# An antibody Fv against a bacterial HNH domain-containing protein

The target is an HNH domain-containing protein from a Pseudonocardiales bacterium, possibly a single domain of it.

Target sequence: MLRDQLDPAAAIRHAETVCLDSGKTNRTPCWICGRPIRYARAAVHRLIGVADGGDPTDPDNLVPAHRSCAPVPNSRRW

Starting Fv: VH: DVQLQESGPGLVKPSQSLSLTCTVTGYSITSGYDWNWIRQFPGNELEWMGYISDDGSTNYNPSLKSRISITRDTSKNQFFLQLNPVTTEDTATYYCARNHYLRKDFDYWGQGTLVTVSA VL: DIKMTQSPSLMSASPGEKVTMTCSASSSVNPVYWYQQKPRSSPKPWIYLNSKLASGVPARFSGSGSGTSYSLTISSMEAEDAATYYCQQVNNLITTFGAGTKLEIK

Predicted starting complex, target first:
């Protein structure tokens, strides 16, 4: 029995941990701005949101980013 | 329905400037996407040239950085390419295309316009 | 920075044959996207996020891969699948494409 079938929140945390561990190892830059990440303070973003049918645990849907690089698809920043 | 269409001169002389317009209908160029120029050489190789983002910031292929400028007119919902100076190696079909800033793939492309650089 | 190498540059397949083409990256990339292009047409989205089919793409197409090695597979070749296929990646906000695999019908 897969762990994510029993506890969806734990499956999400595990997928995010894997994403960040890989990003730290490879020194992956922020997906949004392209600049280096301090991985102790990194965030994980989904390329396709759950509301749009994205799988929140799919490793191909997760990317590392700065916490400050908010995904606001229709925003005009001041 | 989102549509992109390239326009501009099909013939440019070497050492001059190439200028193209992409006209966008069905979606605002200020709303969450990057607006790209991509060209295809006669040998079919694709090259991403750069984009102007929804907030007006630009990002260029380092190989073109000294020659490229991408600008926009939000009131006309258009964005523009300038490449200066050009050589015969810039002969290509030029496409405009958009990507969502998170996904990065190009979901809509224009038809493309051939630009020949010839003396 | 990152070079995408597509193999083979040219291939042929008969109707019903399985087709596999590859896209290799000079360093680890994720995700990879694929486009189909027919003559006198712009590239069309074909596969996104390594393995997901764009709208209208026949189920005989699949994508797979990770790290530096990605592939596009057609389980059973159809005449309409003759086209050039390009892979794409993004790194440090710079997009690169592979040189393409031209697929012809025998």
């Amino acid at each position: 029995m897969l762990r994510d079938q029993l506890d969806p929140a734990a499956a999400i945390r595990h997928a995010e941990t894997v994403c960040l561990d890989s990003g730290k190892t490879n020194r992956t830059p922020c997906w949004i701005c392209g600049r280096p990440i301090r991985y102790a303070r990194a965030a994980v973003h989904r390329l396709i949101g759950v509301a749009d049918g994205g799988d929140p645990t799919d490793p191909d849907n997760l990317v590392p980013a700065h916490r400050s690089c908010a995904p606001v698809p229709n925003s005009r920043r001041w | 329905d989102v549509q992109l269409q390239e326009s501009g001169p099909g013939l440019v002389k070497p050492s001059q400037s190439l200028s193209l317009t992409c006209t966008v209908t069905g979606y605002s160029i200020t709303s969450g996407y990057d607006w790209n120029w991509i060209r295809q050489f006669p040998g079919n190789e694709l090259e991403w040239m750069g984009y102007i983002s929804d907030d007006g910031s630009t990002n260029y292929n380092p190989s073109l950085k000294s020659r490229i400028s991408i600008t926009r007119d939000t009131s006309k919902n258009q964005f523009f390419l300038q490449l200066n100076p050009v050589t015969t190696e810039d002969t290509a079909t030029y496409y405009c295309a958009r990507n969502h800033y998170l996904r990065k793939d190009f979901d809509y492309w224009g038809q493309g316009t051939l630009v020949t650089v010839s003396a | 920075d990152i070079k995408m190498t597509q193999s083979p540059s040219l291939m042929s397949a008969s109707p019903g044959e399985k087709v596999t083409m590859t896209c290799s990256a000079s360093s680890s990339v994720n995700p990879v996207y694929w486009y189909q292009q027919k003559p006198r047409s712009s590239p069309k989205p074909w596969i996104y996020l390594n393995s997901k089919l764009a709208s209208g793409v026949p189920a005989r197409f699949s994508g797979s891969g990770s790290g530096t090695s990605y592939s596009l597979t057609i389980s059973s070749m159809e005449a309409e699948d003759a086209a050039t296929y390009y892979c794409q990646q993004v790194n440090n906000l710079i997009t690169t494409f592979g040189a393409g695999t031209k697929l012809e019908i025998k």

The starting site combines the target's nonpolar Trp31, Ile32, Cys33, Leu47, Ile48 and Pro71 with its acidic Asp58 and Asp60. Numbering is sequential along each chain, and binder residues are labeled heavy-chain or light-chain. All structures and binding effects here are computed, not measured. Each mutant is made from the working design, the best so far, and its edits are dropped unless it takes over that role.

1. Heavy-chain p.Ser28Asp and p.Asp54Asn alter residues with no steady target contact, while light-chain p.Leu93Ala shortens one lying against target Cys33. Computed against the working design, the outcome is negative for binding. The alanine still reaches Cys33, but the pose shifts and light-chain Lys52 loses its salt bridge to target Asp58. No single edit can be blamed.

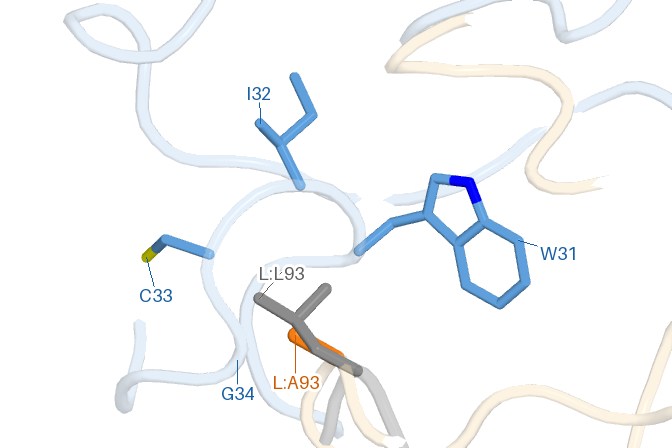
Light-chain p.Leu93Ala near target Ile32 and Cys33, with the old side chain gray, the new one orange and target residues blue. Each close-up shows one of several predicted models, with close polar atoms joined by dashes; the discussion ignores those that don't recur across predictions.

2. Heavy-chain p.Arg103Met replaces a contact with target Ile48, and light-chain p.Leu93His one with target Cys33. The binder bearing both is predicted to stick far worse than the working design. No reliable pose emerges, leaving the cause unresolved.

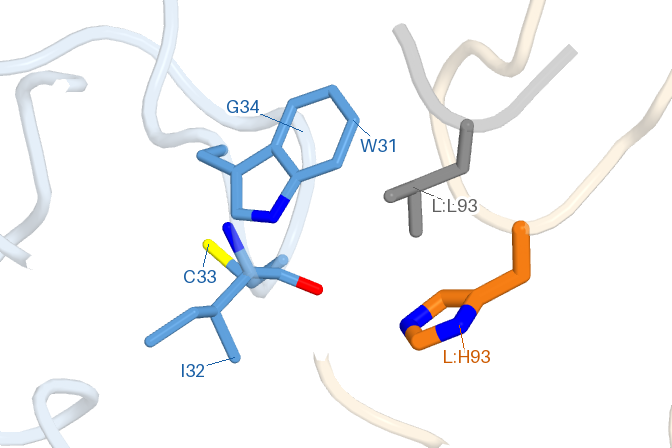
Light-chain p.Leu93His near target Trp31, Ile32 and Cys33.

3. Heavy-chain p.Arg103Lys keeps the charge beside target Ile48, and light-chain p.Asn92Phe enlarges a residue grazing target Gly34. The modeled complex suggests that the pair loosens binding. The lysine moves to target Leu47 and the phenylalanine meets target Pro29, while light-chain Pro31 leaves Leu47. The new packing may not repay what it displaces.

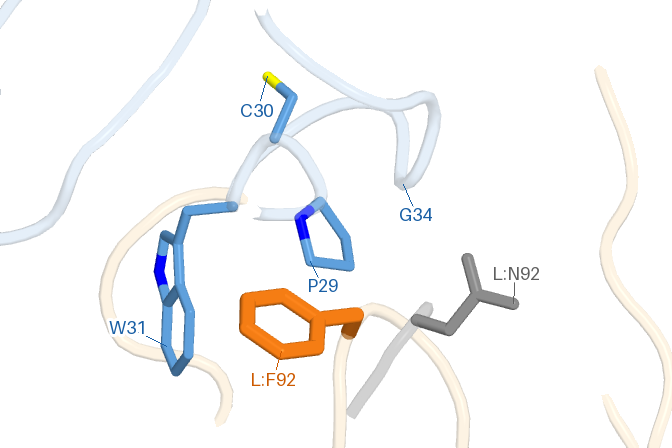
Light-chain p.Asn92Phe near target Pro29, Trp31 and Gly34.

4. Heavy-chain p.Leu102Asn changes a residue that packs against target Ile32 and hydrogen-bonds through its backbone to target Trp31. With it come heavy-chain p.Ser31Gln, at a position without steady contact, and light-chain p.Leu49Tyr, over target Leu47 and Ile48. The computed result is unfavorable for binding. The asparagine adds hydrogen bonds to target Trp31, His45 and the Leu47 backbone, and the tyrosine keeps the leucine's partners, but light-chain Asn50 loses target Asp60. Burying an amide costs it its water, which may cancel the value of its new bonds.

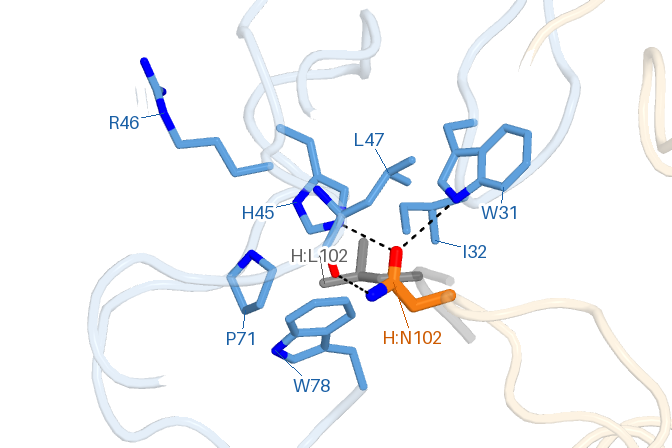
Heavy-chain p.Leu102Asn among target Trp31, Ile32, His45 and Leu47.

5. Light-chain p.Leu49Arg puts a charge where leucine covers target Leu47 and Ile48, and light-chain p.Asn50Tyr replaces a hydrogen-bond partner of target Asp60. This mutant is expected to hold the target far less well than the working design. It has no dependable pose. Charge on a greasy patch and bulk at a polar contact are both plausible causes.

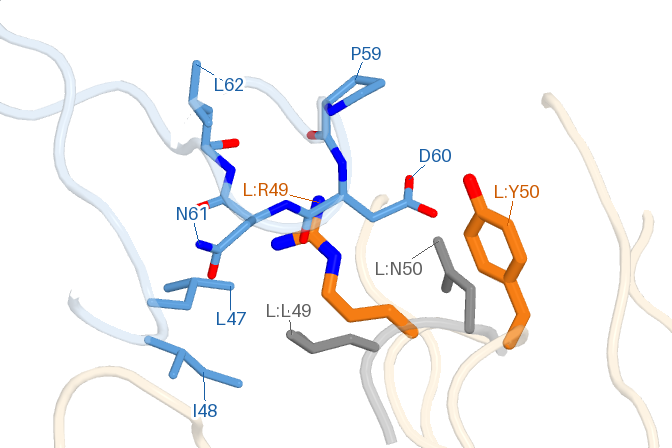
Light-chain p.Leu49Arg and p.Asn50Tyr, laid onto the earlier pose, near target Leu47, Ile48 and Asp60.

6. Heavy-chain p.Asn99Ser alters a residue without steady contact, and light-chain p.Asn30His one that only brushes target Trp31, Pro59 and Asp60. Modeling suggests that the pair tightens binding greatly, and this becomes the working design. The histidine rests on Asp60 and hydrogen-bonds to the backbone of target Asp60 and Leu62. Elsewhere, heavy-chain Ser53 and Asp54 engage target Asn74, with Asp54 also reaching Ser75. The imidazole's reach is an attractive explanation, though the serine, still without steady contact, could help by reshaping its loop.

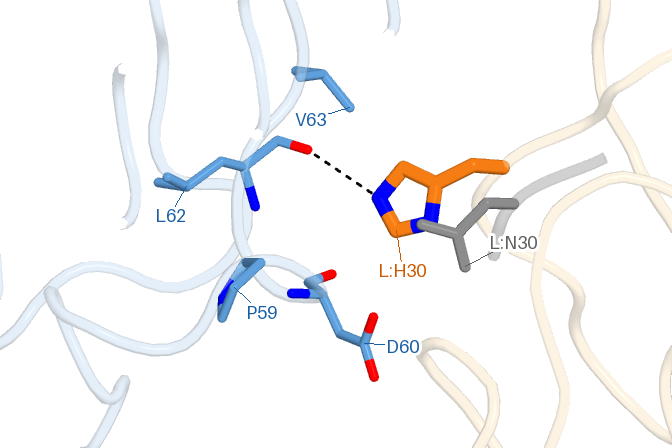
Light-chain p.Asn30His near target Pro59, Asp60 and Leu62.

7. Heavy-chain p.Tyr101Arg removes a ring from target Val72 and Pro73, and heavy-chain p.Arg103Ser shortens a side chain spanning target Leu47 and Ile48. Computed against the working design, the outcome is essentially flat for binding. In a shifted pose, the new arginine meets target Asn74 and the serine keeps Leu47, while heavy-chain Asp54 loses its bonds to the target backbone. Neither original side chain appears indispensable.

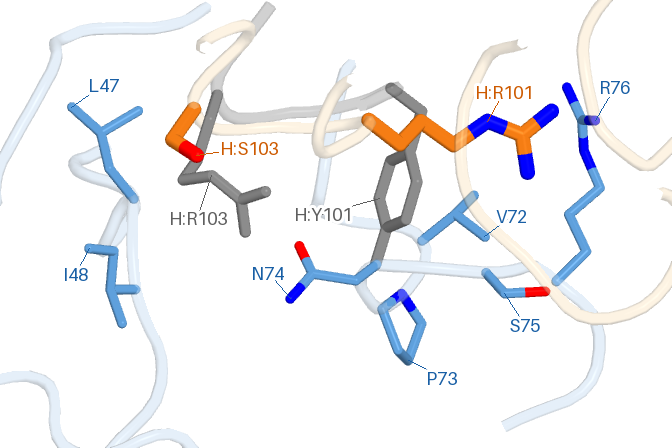
Heavy-chain p.Tyr101Arg and p.Arg103Ser near target Leu47, Ile48, Pro73 and Asn74.

8. Heavy-chain p.Asp54Ser replaces a residue hydrogen-bonded to target Asn74 and Ser75, and heavy-chain p.Tyr101Trp enlarges the ring on target Val72 and Pro73. Light-chain p.Asn92Thr changes a marginal neighbor of target Pro29, Gly34 and Arg35. The binder bearing all three is predicted to stick about as well as the working design. The serine only skims Asn74, the tryptophan keeps the tyrosine's partners, and the threonine touches target Trp31 and Gly34, its backbone bonding to Trp78. Gains and losses may balance.

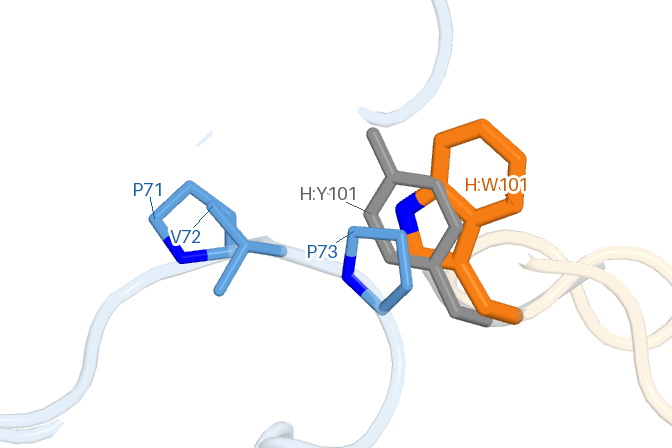
Heavy-chain p.Tyr101Trp beside target Pro71, Val72 and Pro73.

9. Heavy-chain p.Leu102Tyr enlarges a residue now lying against target Leu47 and Pro71, its backbone bonded to target Trp31. The modeled complex suggests that the edit loosens binding severely. The tyrosine keeps those contacts and adds target Ile32, His45, Arg77 and Trp78, while heavy-chain Ser53 and Asp54 give up contacts at target Asn74. A broader footprint need not fit better, and the ring probably forces a rearrangement that leucine avoids.

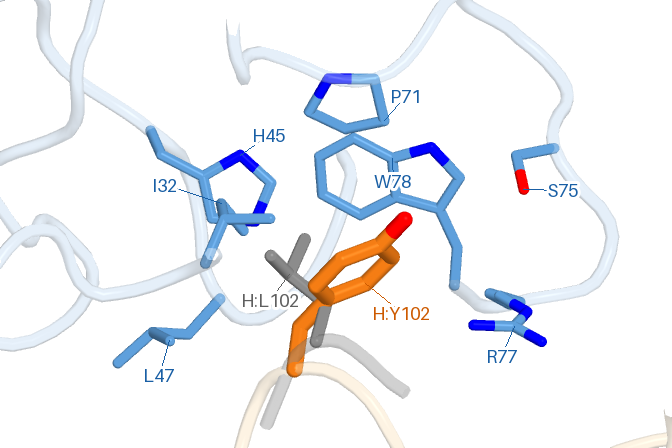
Heavy-chain p.Leu102Tyr among target Ile32, His45, Leu47, Pro71, Arg77 and Trp78.

10. Light-chain p.Lys52Met substitutes a neutral side chain of similar length for the salt-bridge partner of target Asp58. The computed effect on binding is strongly negative. The methionine settles on target Ile48 and the pose shifts. Because the edit stands alone, it argues that nonpolar packing cannot replace this charge pair.

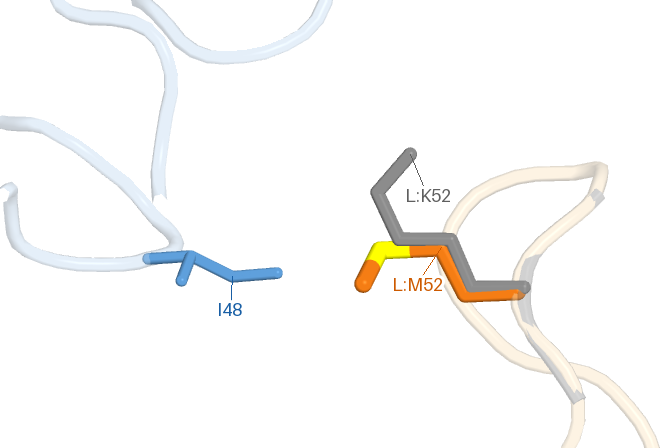
Light-chain p.Lys52Met near target Ile48, with the old binder laid onto the new pose.

11. Heavy-chain p.Asp55Tyr changes a residue against target Asn74 and Ser75, and light-chain p.Leu93His one against target Cys33 and Gly34. The mutant is expected to hold on about as well as the working design. The tyrosine keeps both partners and the histidine bonds to the target Ile32 backbone, but heavy-chain Lys104 loses its bond to target Trp31, perhaps an even trade. This histidine, also present in mutant 2, is thus tolerated in some settings.

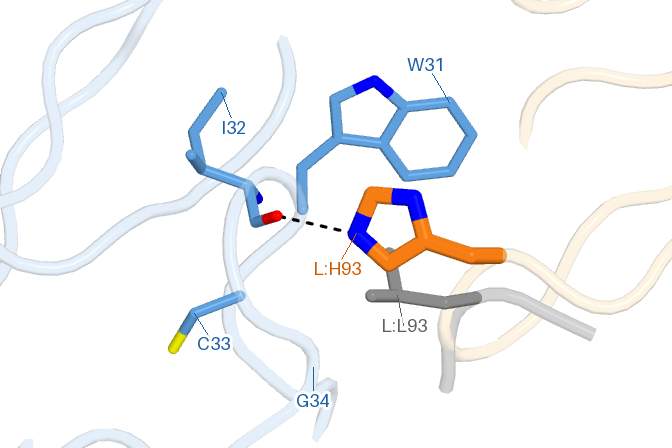
Light-chain p.Leu93His beside target Trp31, Ile32, Cys33 and Gly34.

12. Heavy-chain p.Asp54Phe exchanges the carboxylate bonded to target Asn74 and Ser75 for a nonpolar ring. Modeling suggests that binding is left about unchanged. The phenylalanine makes only glancing contact with Asn74. As mutant 8 hinted, the aspartate's hydrogen bonds seem to add little, perhaps because water serves these groups equally well.

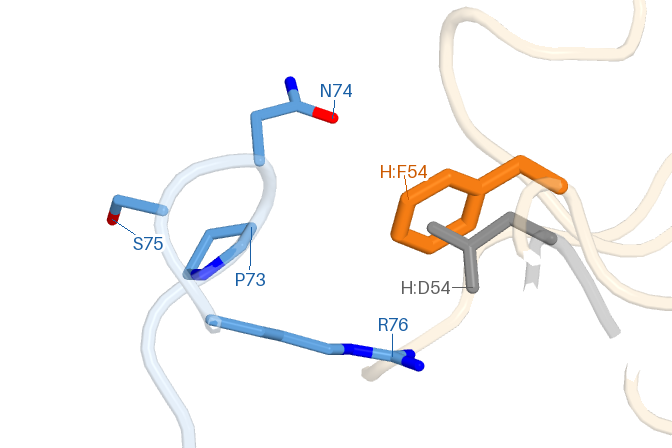
Heavy-chain p.Asp54Phe near target Asn74 and Ser75.

13. Light-chain p.Leu93Arg places a long cation where leucine touches target Cys33 and Gly34. Computed against the working design, the outcome is positive for binding, and the edit is carried forward. The arginine lies against Cys33 and forms no salt bridge, so its contacts do not explain the gain.

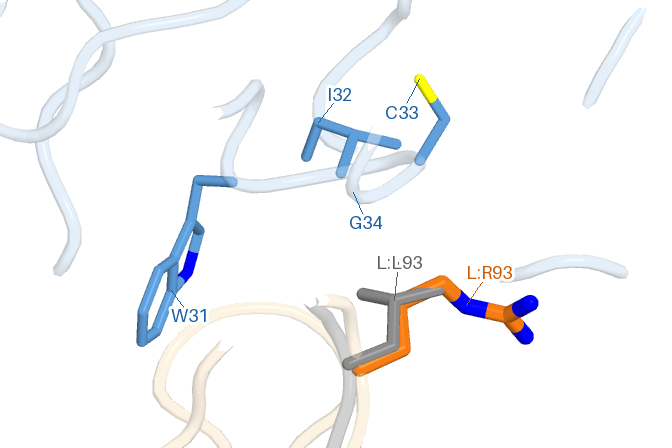
Light-chain p.Leu93Arg near target Cys33 and Gly34.

14. Heavy-chain p.Lys104Asp reverses the charge of a residue that lies along target Trp31 and hydrogen-bonds to its backbone. The binder bearing it is predicted to stick far worse than the working design. No trustworthy pose is found. Aspartate is short and cannot donate to a backbone carbonyl, so it probably performs neither of the lysine's roles.

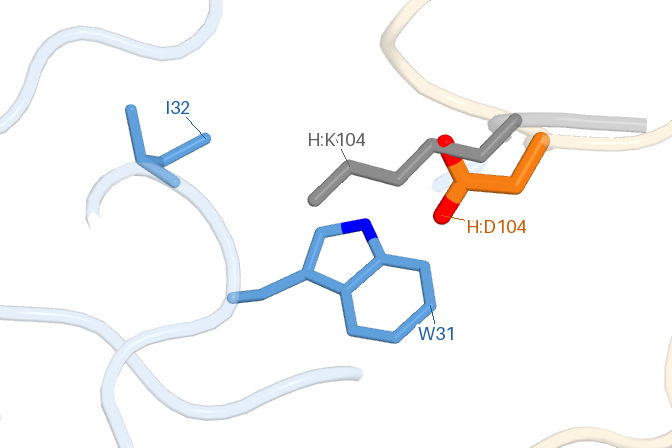
Heavy-chain p.Lys104Asp, laid onto the earlier pose, beside target Trp31 and Ile32.

15. Heavy-chain p.Arg103Gln removes the charge over target Leu47 and Ile48. Light-chain p.Ser28Phe replaces a hydrogen-bond partner of target Asn26, and light-chain p.Asn92Gln lengthens a residue touching target Gly34. The modeled complex suggests that the trio tightens binding, making this the working design. The heavy-chain glutamine keeps the packing and adds a bond to the Leu47 backbone, the phenylalanine rests on Asn26, and the light-chain glutamine reaches target Pro29. A neutral amide may suit a greasy patch edged by exposed backbone, but the credit cannot be divided among the edits.

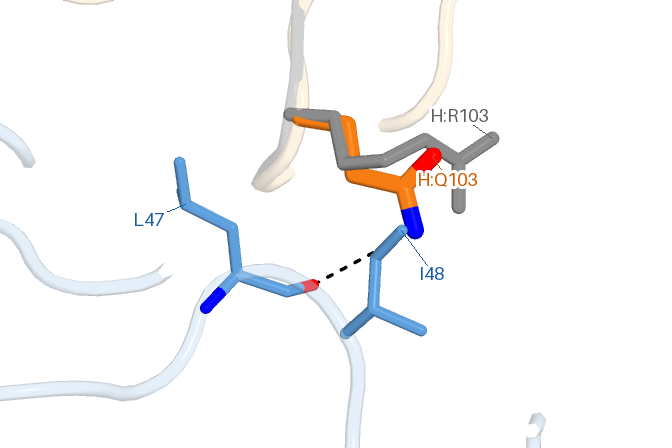
Heavy-chain p.Arg103Gln against target Leu47 and Ile48.

16. Light-chain p.Pro31Leu opens a compact ring that sits against target Trp31 and Leu47. The computed outcome is sharply negative for binding. The leucine keeps Trp31 but trades Leu47 for target Asp60, and heavy-chain contacts with target Asn74 are lost. Proline likely provides both a close fit and a stiff loop beside light-chain His30.

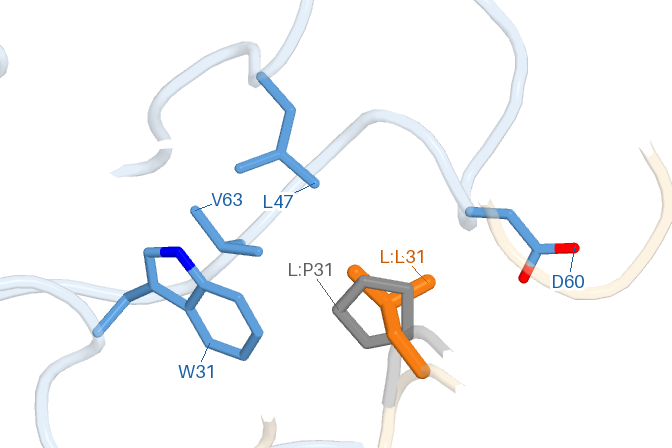
Light-chain p.Pro31Leu among target Trp31, Leu47 and Asp60.

17. Heavy-chain p.Ser53Arg and p.Asp54Arg put adjacent cations where the old residues meet target Asn74 and Ser75, while heavy-chain p.Tyr101Asn removes the ring from target Val72 and Pro73. This mutant is expected to grip far less well than the working design. The pose shifts and neither arginine finds a steady partner, though the asparagine bonds to the Pro73 backbone. Since heavy-chain positions 54 and 101 tolerate other changes, the combined bulk and charge, near target Arg76, may be responsible.

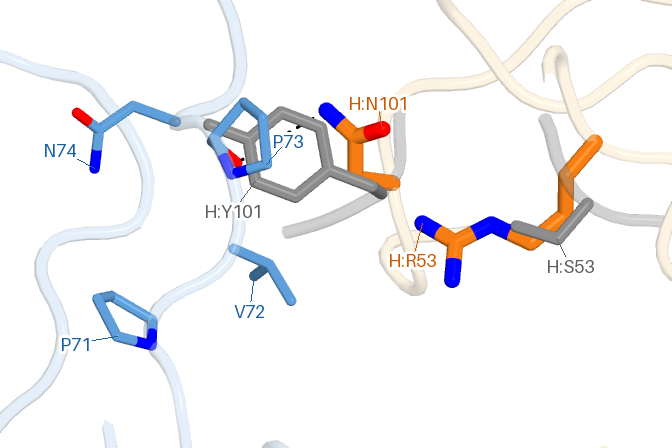
Heavy-chain p.Tyr101Asn and p.Ser53Arg near target Val72, Pro73 and Asn74.

18. Light-chain p.Leu49Ser shrinks a residue covering target Leu47, Ile48 and Asn61, and light-chain p.Asn91Arg extends one that just reaches target Pro29. Modeling suggests that the pair loosens binding greatly. In a shifted pose, the arginine rests on Pro29 while the serine scarcely meets target Leu47 and Asp60. Lost nonpolar cover is a likely cause, although the arginine may contribute.

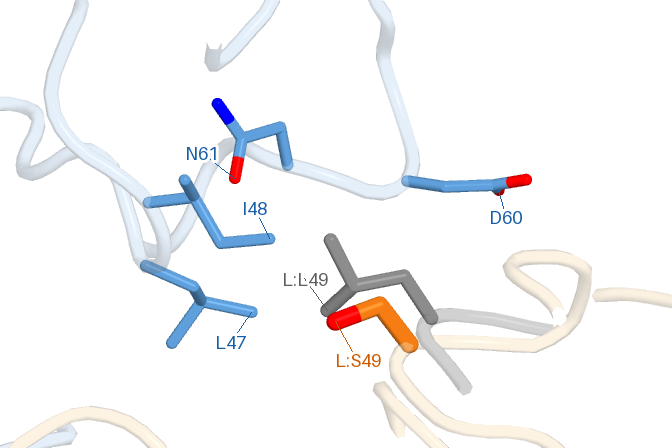
Light-chain p.Leu49Ser near target Leu47, Ile48, Asp60 and Asn61.

The best design overall is mutant 15, predicted to bind far better than the starting Fv, with a confidently modeled interface. It carries heavy-chain p.Asn99Ser and p.Arg103Gln, and light-chain p.Ser28Phe, p.Asn30His, p.Asn92Gln and p.Leu93Arg.

Final Fv: VH: DVQLQESGPGLVKPSQSLSLTCTVTGYSITSGYDWNWIRQFPGNELEWMGYISDDGSTNYNPSLKSRISITRDTSKNQFFLQLNPVTTEDTATYYCARSHYLQKDFDYWGQGTLVTVSA VL: DIKMTQSPSLMSASPGEKVTMTCSASSFVHPVYWYQQKPRSSPKPWIYLNSKLASGVPARFSGSGSGTSYSLTISSMEAEDAATYYCQQVNQRITTFGAGTKLEIK

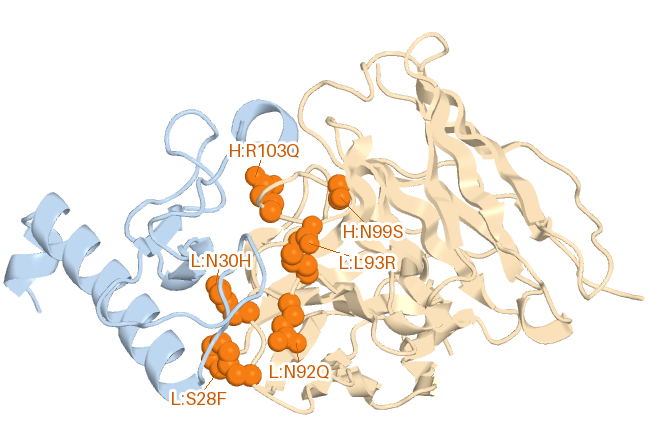
The whole final complex, with the target pale blue, the binder pale orange and side chains that differ from the start as orange spheres.

The predictions favor close-fitting nonpolar side chains around target Trp31, Leu47 and Ile48: leucine at heavy-chain 102, proline at light-chain 31 and, on evidence from combined edits only, leucine at light-chain 49. They favor lysine at heavy-chain 104 against target Trp31, lysine at light-chain 52 opposite target Asp58, and arginine at light-chain 93 by target Cys33. Light-chain Asn50 and His30 and heavy-chain Gln103 supply hydrogen bonds at target Asp60, Leu62 and Leu47, though none is tested alone.

Heavy-chain 54, 55 and 101, facing target Val72 to Ser75, are more permissive, but the mutant with paired arginines at this edge fares badly. The predictions also advise against an aromatic ring at heavy-chain 102, an acid at heavy-chain 104, a neutral residue in place of light-chain Lys52, and a bulkier one in place of light-chain Pro31.